# Fitting a nanobody to LolA

The binder covers a stretch of β-strands and their adjoining loops, and reaches a few helical residues beside them. This surface belongs to LolA, the outer membrane lipoprotein carrier protein, from an unclassified Anaeromyxobacter. All structures and binding outcomes here are computed predictions, not laboratory measurements.

Target sequence: MPTMLVALALIAASPPEITADALRARYREVRLLTADVVQVKEGRFWARPFESHIRLRYTPQRVTWETLSPVPSTVVIEGGSLTVRGPSGEYRELAGMANDPRFAALLRFLRALLALDLASLERDFVLDYGPGELVARPRPGPDVPLFTGVRLRFDRDLELVSLELETASERTRLTFHHVRHEPAPPRPGTPEAR

Starting nanobody: QVQLVESGGGLAQAGGSLRLSCAASGRTLSNYDVAWFRQPPGKEREFVAAGFVLLGLTYYADSVKGRFTISRDNAKNTVYLQMNSLKPEDTAVYYCAAGWGPFSSSEEYFDYWGQGTQVTVSS

Modelled complex:
Amino acid sequence: MPTMLVALALIAASPPEITADALRARYREVRLLTADVVQVKEGRFWARPFESHIRLRYTPQRVTWETLSPVPSTVVIEGGSLTVRGPSGEYRELAGMANDPRFAALLRFLRALLALDLASLERDFVLDYGPGELVARPRPGPDVPLFTGVRLRFDRDLELVSLELETASERTRLTFHHVRHEPAPPRPGTPEAR
Amino acid sequence: QVQLVESGGGLAQAGGSLRLSCAASGRTLSNYDVAWFRQPPGKEREFVAAGFVLLGLTYYADSVKGRFTISRDNAKNTVYLQMNSLKPEDTAVYYCAAGWGPFSSSEEYFDYWGQGTQVTVSS
Repeated sequence: MPTMLVALALIAASPPEITADALRARYREVRLLTADVVQVKEGRFWARPFESHIRLRYTPQRVTWETLSPVPSTVVIEGGSLTVRGPSGEYRELAGMANDPRFAALLRFLRALLALDLASLERDFVLDYGPGELVARPRPGPDVPLFTGVRLRFDRDLELVSLELETASERTRLTFHHVRHEPAPPRPGTPEAR
Repeated sequence: QVQLVESGGGLAQAGGSLRLSCAASGRTLSNYDVAWFRQPPGKEREFVAAGFVLLGLTYYADSVKGRFTISRDNAKNTVYLQMNSLKPEDTAVYYCAAGWGPFSSSEEYFDYWGQGTQVTVSS
């Protein structure tokens, strides 16, 4: 029985193959997504990993990134603009920076990433699908890419579990908890009822 | 409130190096964008370097790119400017700044300022 138990454990641990069609179906109709996010940043600017706790709220019209700790702040992305509210009531609106091509590209990328908008991501990235993961690598081009790599990991229900962003100087890992969708996504293996 | 105090300025010879420090008190800088500005003698204050919380991005004025490096140590609540290959035109009062918002090199986005440290580079 040891051989059968080992084989069963290996089969149960294997992540499913992810496809573009499956992801598009799972995330295409989301009207509201909320999650608790643990963010860890590390790189040459950090003597040790820097951890933040965030409440994420996504709708097709607005993304809210609310940092709860260690220092409270709120970032709202809506349309082509970004606003920030700091811990002492500081307020910034960056509509004028939308005319900067680098800033516009960054906003477009962050919104597409949080929305899992694969078509928009493909504008600037080559997407590679694998077991339990999606890897985005910057397309070849004359400019130095802002991100050197993006890796998304999913569970077997195609729920986003983690996201890793790399730049030349920093790695950022996001881990998603208590993820909620409206409407609820279809469950794998459940017959579709009418 | 955040209080910022610069140190490490002084006299250097051309081709030399200096490391400026900016110690913060009152609050941790971990979620603030940080920057260095400088005011050369008889000139307006100008941008030198910024380090942004967003994605850890950095940005440098063209006149210092490749020679200066901004960094931070959150355990010491301190920001640094490593200045290499110094030139006489780097002579200025250097100011540390901290602020809220996505990356910008404009002074208006920085809420807290140090009182400055003098850097003098001789020929």

Numbering runs sequentially along each chain, with no antibody scheme. Each step makes one or two swaps in the current lead, the best design so far.

## The margins of the CDR loops

In which direction does F110W, in CDR3, push binding? Prediction: downward. The binder's F110 only grazes the target's R92, and with tryptophan the complex cannot be modelled reliably. The larger ring may not fit the loop.

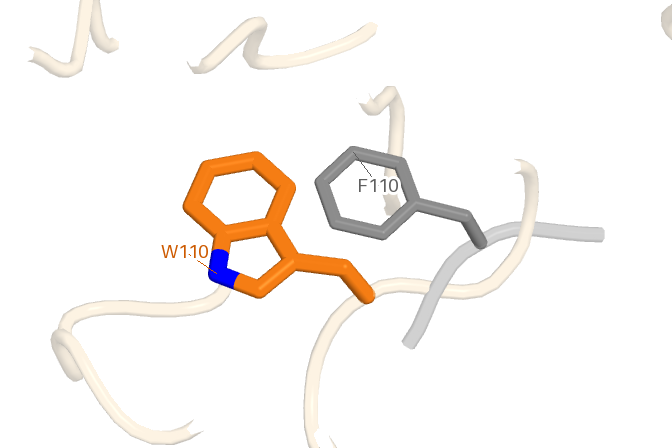
F110W, with no target residue near enough to draw; close-ups show the old side chain in gray, the new in orange and target residues in blue. Only one of the repeated predictions is pictured each time, with dashes for its possible hydrogen bonds; the description keeps to bonds found in a majority of the models.

Would N31V in CDR1 plus Y59G in CDR2 make the binder better? Prediction: probably not; it looks worse. The binder's N31 hydrogen-bonds to the backbone of the target's V71, while its Y59 brushes the target's R102. The variant has no dependable placement. Valine's side chain cannot make that bond, but either swap could be responsible.

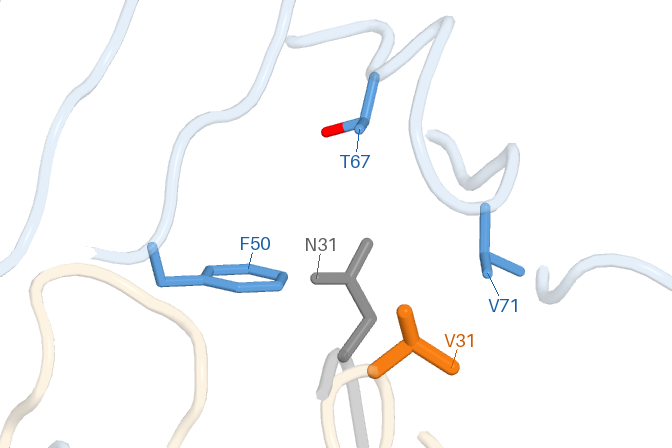
N31V with the target's F50, T67 and V71.

What is the effect on affinity of R27S and Y32I, both in CDR1? Prediction: affinity decreases. The binder's R27 hydrogen-bonds to the target's S88, and its Y32 lightly meets the target's P87 and E90. The variant's position is uncertain. Serine may lack the reach, or the tyrosine may be missed.

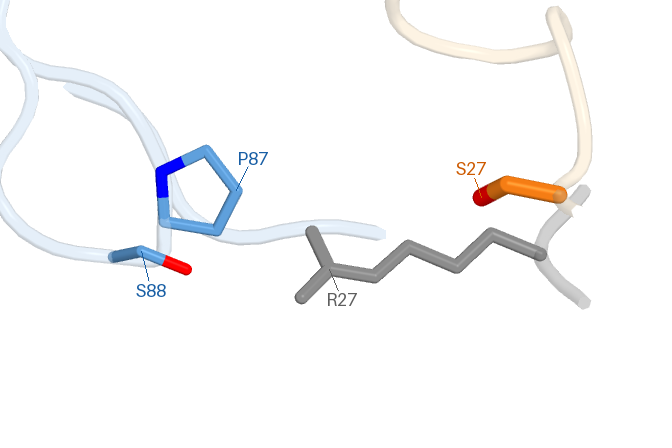
R27S with the target's P87 and S88.

## Around the target's E90, R92 and F45

Does the CDR3 variant W100R bind less well than the current lead? Prediction: yes, less well. The binder's W100 lies across the target's S73, V84, G86, P87 and E90. Arginine yields no convincing complex, suggesting that this patch favors a broad ring over a charge complementary to E90.

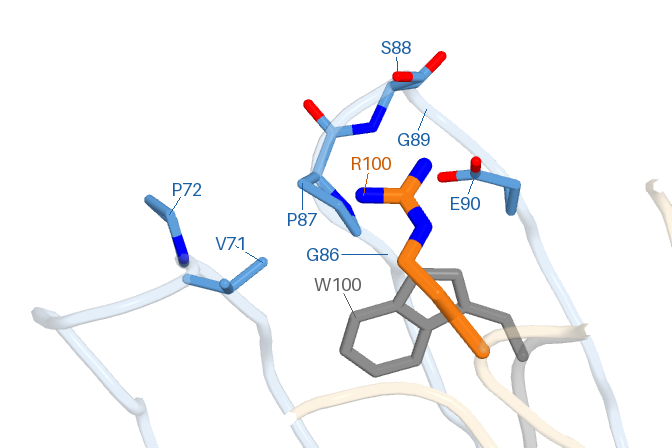
W100R, overlaid on the earlier design's pose, with target residues including V71, G86, P87 and E90.

If you are weighing an order for D111Q, in CDR3, does it bind better or worse? Prediction: far worse. The binder's D111 forms a salt bridge with the target's R92 while sitting near the target's like-charged E90. Neutral glutamine leaves the complex unresolved, so the attraction probably outweighs the repulsion.

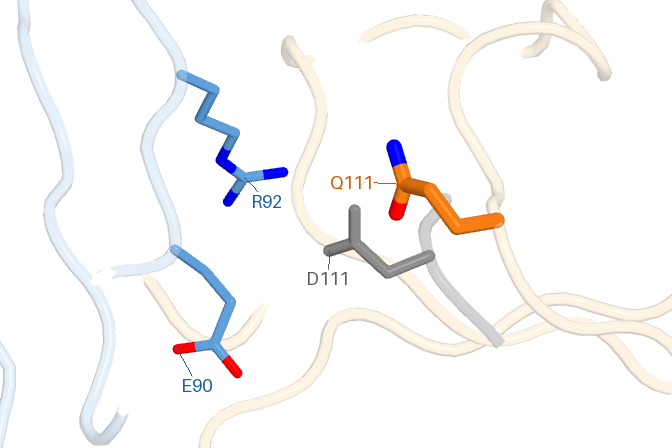
D111Q with the target's E90 and R92.

Does T58I, in CDR2, outperform the current lead? Prediction: no, it underperforms. The binder's T58 rests against the target's F45. Isoleucine might seem a natural partner for that ring, yet no trustworthy arrangement emerges. Its bulk or the missing hydroxyl may be the trouble, and the starting design remains the current lead.

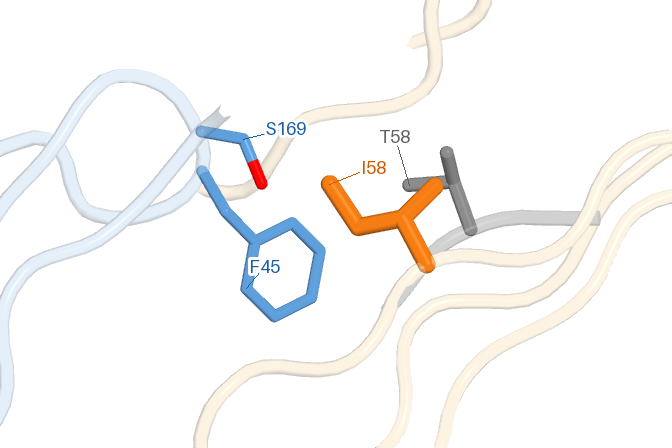
T58I with the target's F45 and S169.

## From the target's F50 to its helices

Which way do S30G in CDR1 and S104R in CDR3 push binding? Prediction: upward. The binder's S30 leans on the target's F50, whereas glycine only skims F50, P70 and V71. Neither serine nor arginine at 104 holds a steady contact here. The binder's N31 gains a hydrogen bond to the target's S73, though side-chain contacts with the target's V71, S73 and R92 lapse. Glycine may let CDR1 resettle, but neither swap can be credited alone. Both are carried forward.

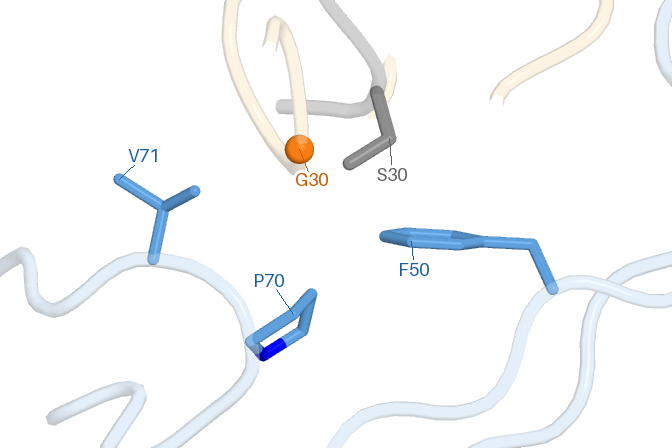
S30G with the target's F50, P70 and V71.

Would E108N, in CDR3, make the binder better? Prediction: probably, yes. Both residues hydrogen-bond to the target's R92 through their backbone, so the acid is dispensable for that link. The binder's N31 now nestles against the target's F50 and V71, and its W100 regains the target's S73. The benefit appears indirect, and E108N joins the current lead.

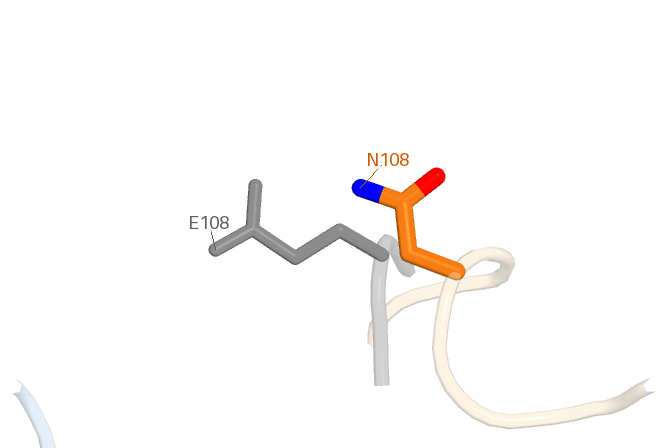
E108N, with no target residue near enough to draw.

How do V34I in CDR1 and R104K in CDR3 affect affinity? Prediction: affinity decreases. Either residue at 34 touches the target's F45. In the current lead, R104 now lies against the target's M97; lysine keeps this contact and adds a salt bridge to the target's D100. However, the binder's F103 loses M97. That nonpolar contact may be worth more than the new charge pair, though the swaps' effects cannot be separated.

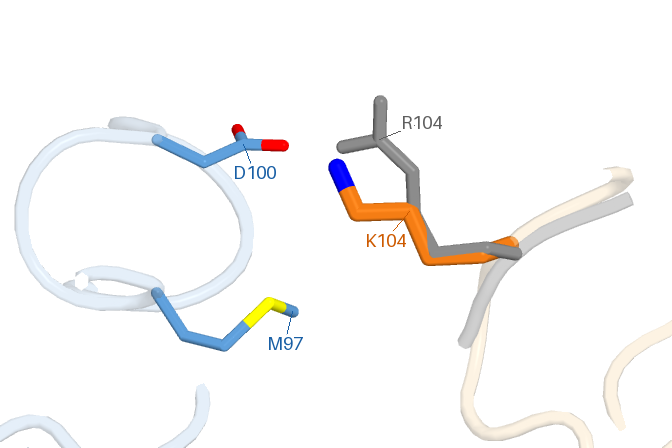
R104K with the target's M97 and D100.

Does the CDR2 variant L55I bind less well than the current lead? Prediction: no, it binds better. The binder's L55 presses on the target's L106 and F147, while isoleucine only brushes L106 and T167. Its neighbors gain: the binder's G56 makes a backbone hydrogen bond to T167, L57 settles against T167, and T58 makes a backbone hydrogen bond to the target's S169. The binder's N31 loses its snug fit against the target's V71, but a reseated CDR2 seems to compensate. L55I is kept.

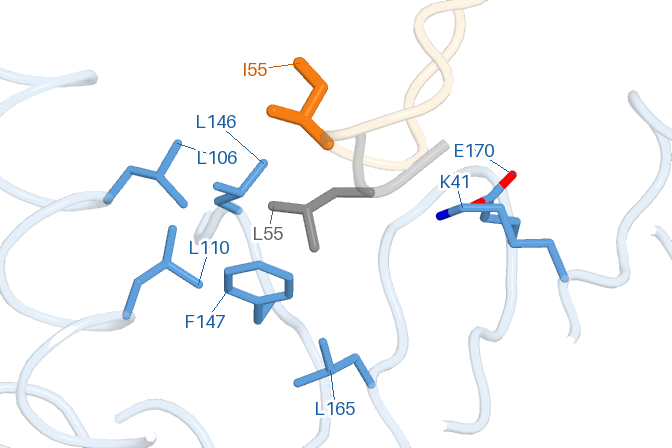
L55I with target residues including L106, F147 and E170.

## The flanks of CDR1 and CDR3, and the CDR2 tip

Before you order L29V, in CDR1, should you expect better or worse binding? Prediction: much worse. The binder's L29 has only a glancing contact with the target's V71, and valine has no steady one. Hydrogen bonds vanish from the binder's Y32 to the target's E90 and from its T58 to the target's S169. Leucine may support the loop's shape.

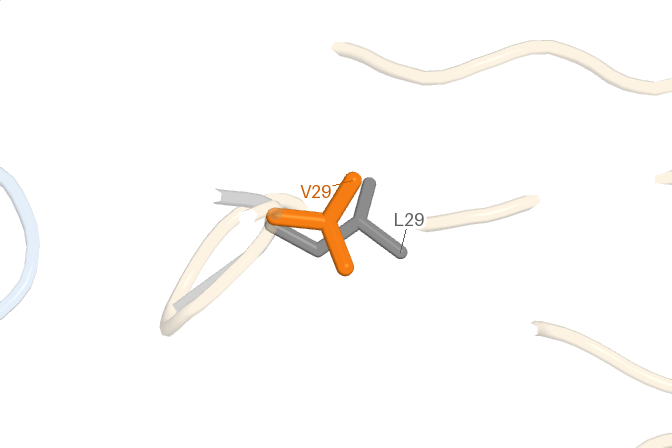
L29V, with no target residue near enough to draw.

Does F110G, in CDR3, outperform the current lead? Prediction: no, it falls far short. The faint contact with the target's R92 disappears, and the binder's L57, T58 and F103 lose links to the target's T167, S169 and M97, respectively. Since tryptophan also fares poorly, phenylalanine may be the size that braces CDR3.

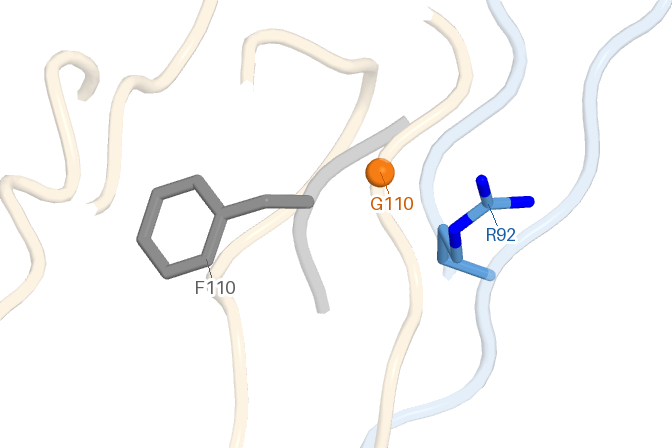
F110G with the target's R92.

In which direction do G56A in CDR2 and Y112H in CDR3 move binding? Prediction: downward. Alanine keeps the backbone bond to the target's T167 and adds contact with the target's E170. Histidine keeps tyrosine's hydrogen bond to the target's E90 but no longer lies against it. The binder's L57 leaves T167, and its T58 loses the backbone bond to the target's S169. Either a crowded CDR2 or the smaller ring could explain the drop.

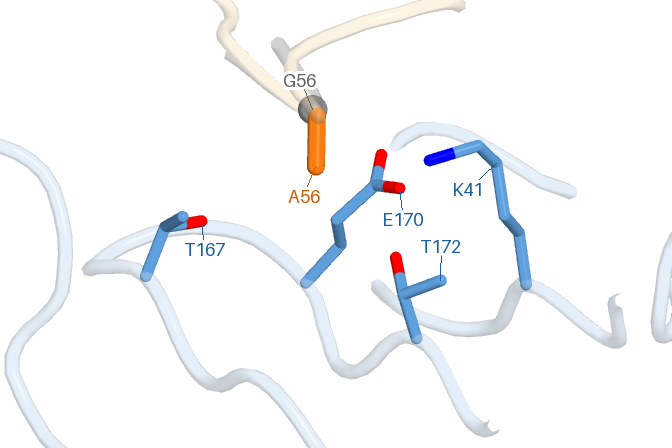
G56A with the target's K41, T167, E170 and T172.

Would Y112I, in CDR3, improve the binder? Prediction: probably not; it looks far worse. The binder's Y112 both hydrogen-bonds to and rests on the target's E90, and isoleucine does neither. The binder's Y32 also loses its bond to E90, and its R27 slips off the target's P87. A polar aromatic ring appears to suit this acid.

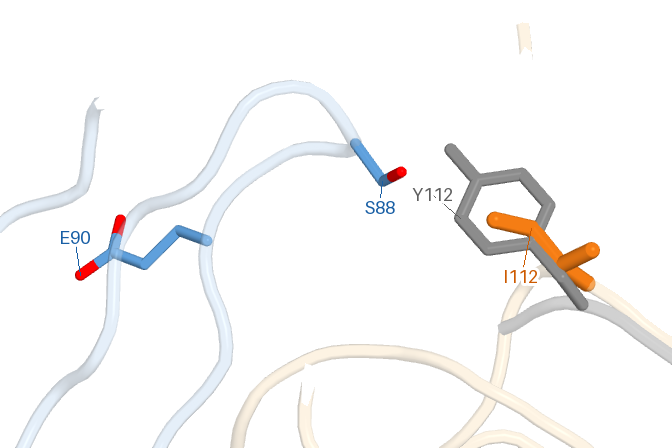
Y112I with the target's S88 and E90.

## Beside the target's V71

What do L29S in CDR1 and G51L in CDR2 do to affinity? Prediction: affinity decreases sharply. The binder's L29 and G51 just reach the target's V71 and F45, respectively, and the variant cannot be placed with confidence. Lost support at 29 or crowding at 51 could each disturb the loops.

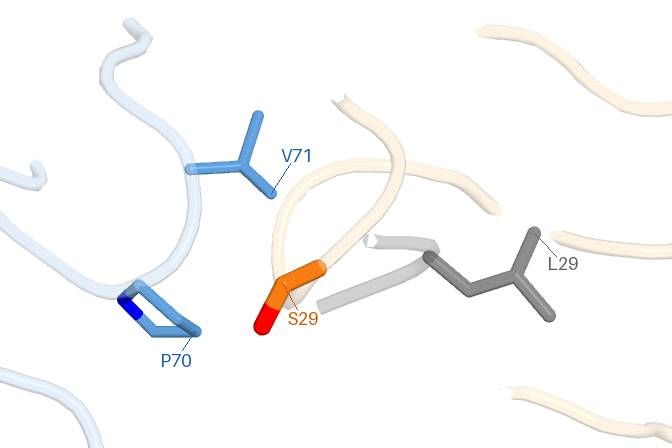
L29S, overlaid on the earlier design's pose, with the target's P70 and V71.

Does the CDR1 variant N31T bind less well than the current lead? Prediction: yes, far less well. Threonine preserves the contact with the target's F50 but loses asparagine's hydrogen bonds to the target's S73 and V71 backbone. Like valine earlier, it is short and branched, and probably cannot stand in for an amide that bridges two partners.

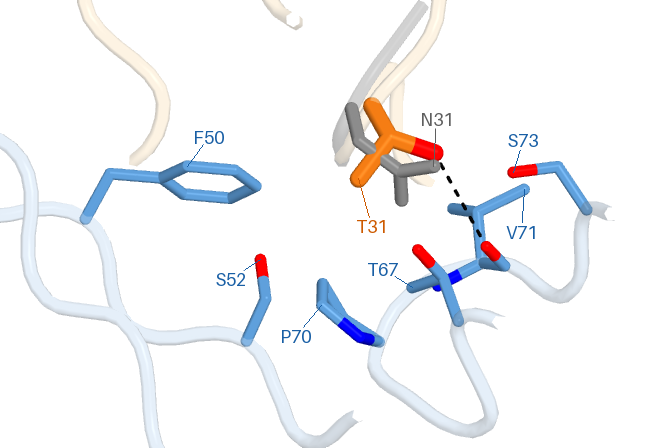
N31T with target residues including F50, V71 and S73.

If you order L29I, in CDR1, do you get better or worse binding? Prediction: worse. Both residues skim the target's V71, but the binder's W100 loses its contact there. The contacts explain little else. With valine also unfavorable, leucine's particular shape seems to matter.

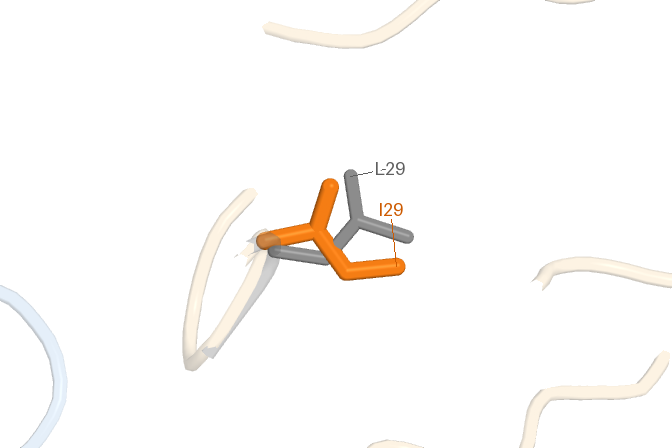
L29I, with no target residue near enough to draw.

## The whole interface

The best design carries S30G, L55I, S104R and E108N. It is predicted to bind far better than the start, with a confidently modelled interface.

Final nanobody: QVQLVESGGGLAQAGGSLRLSCAASGRTLGNYDVAWFRQPPGKEREFVAAGFVLIGLTYYADSVKGRFTISRDNAKNTVYLQMNSLKPEDTAVYYCAAGWGPFRSSENYFDYWGQGTQVTVSS

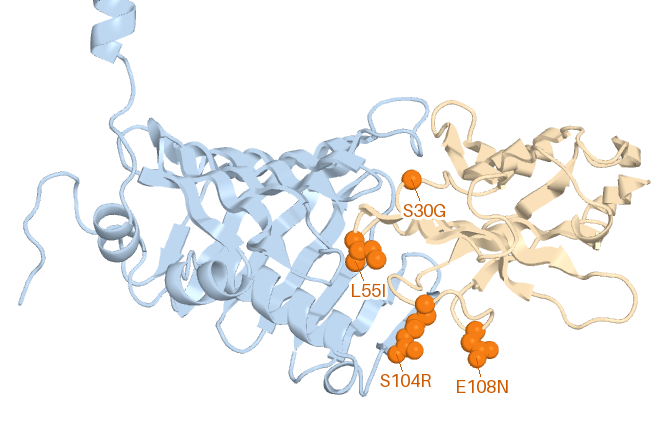
The final complex, with the target in pale blue, the binder in pale orange and side chains that differ from the start as orange spheres.

The predictions favor a broad aromatic at binder position 100, spanning the target's V71, S73, V84, G86 and E90. They favor an acid at 111 facing the target's R92, tyrosine at 112 against its E90, and asparagine at 31 bonding to its V71 backbone and S73. In CDR2, they favor isoleucine at 55 and threonine at 58, with the loop hydrogen-bonded to the target's T167 and S169.

Other modelled contacts go untested by any swap. The binder's F103 fills a nonpolar patch formed by the target's L82, M97, F103 and L106, and binder framework residues 70 to 75 line the target's F45 to F50 stretch.

The predictions argue against removing the charge at 111, trading the hydrogen-bonding groups at 31, 58 or 112 for aliphatic bulk, or putting arginine at 100. They also favor leaving the binder's L29 and F110 alone: both hardly meet the target, yet every replacement tried is predicted to weaken binding.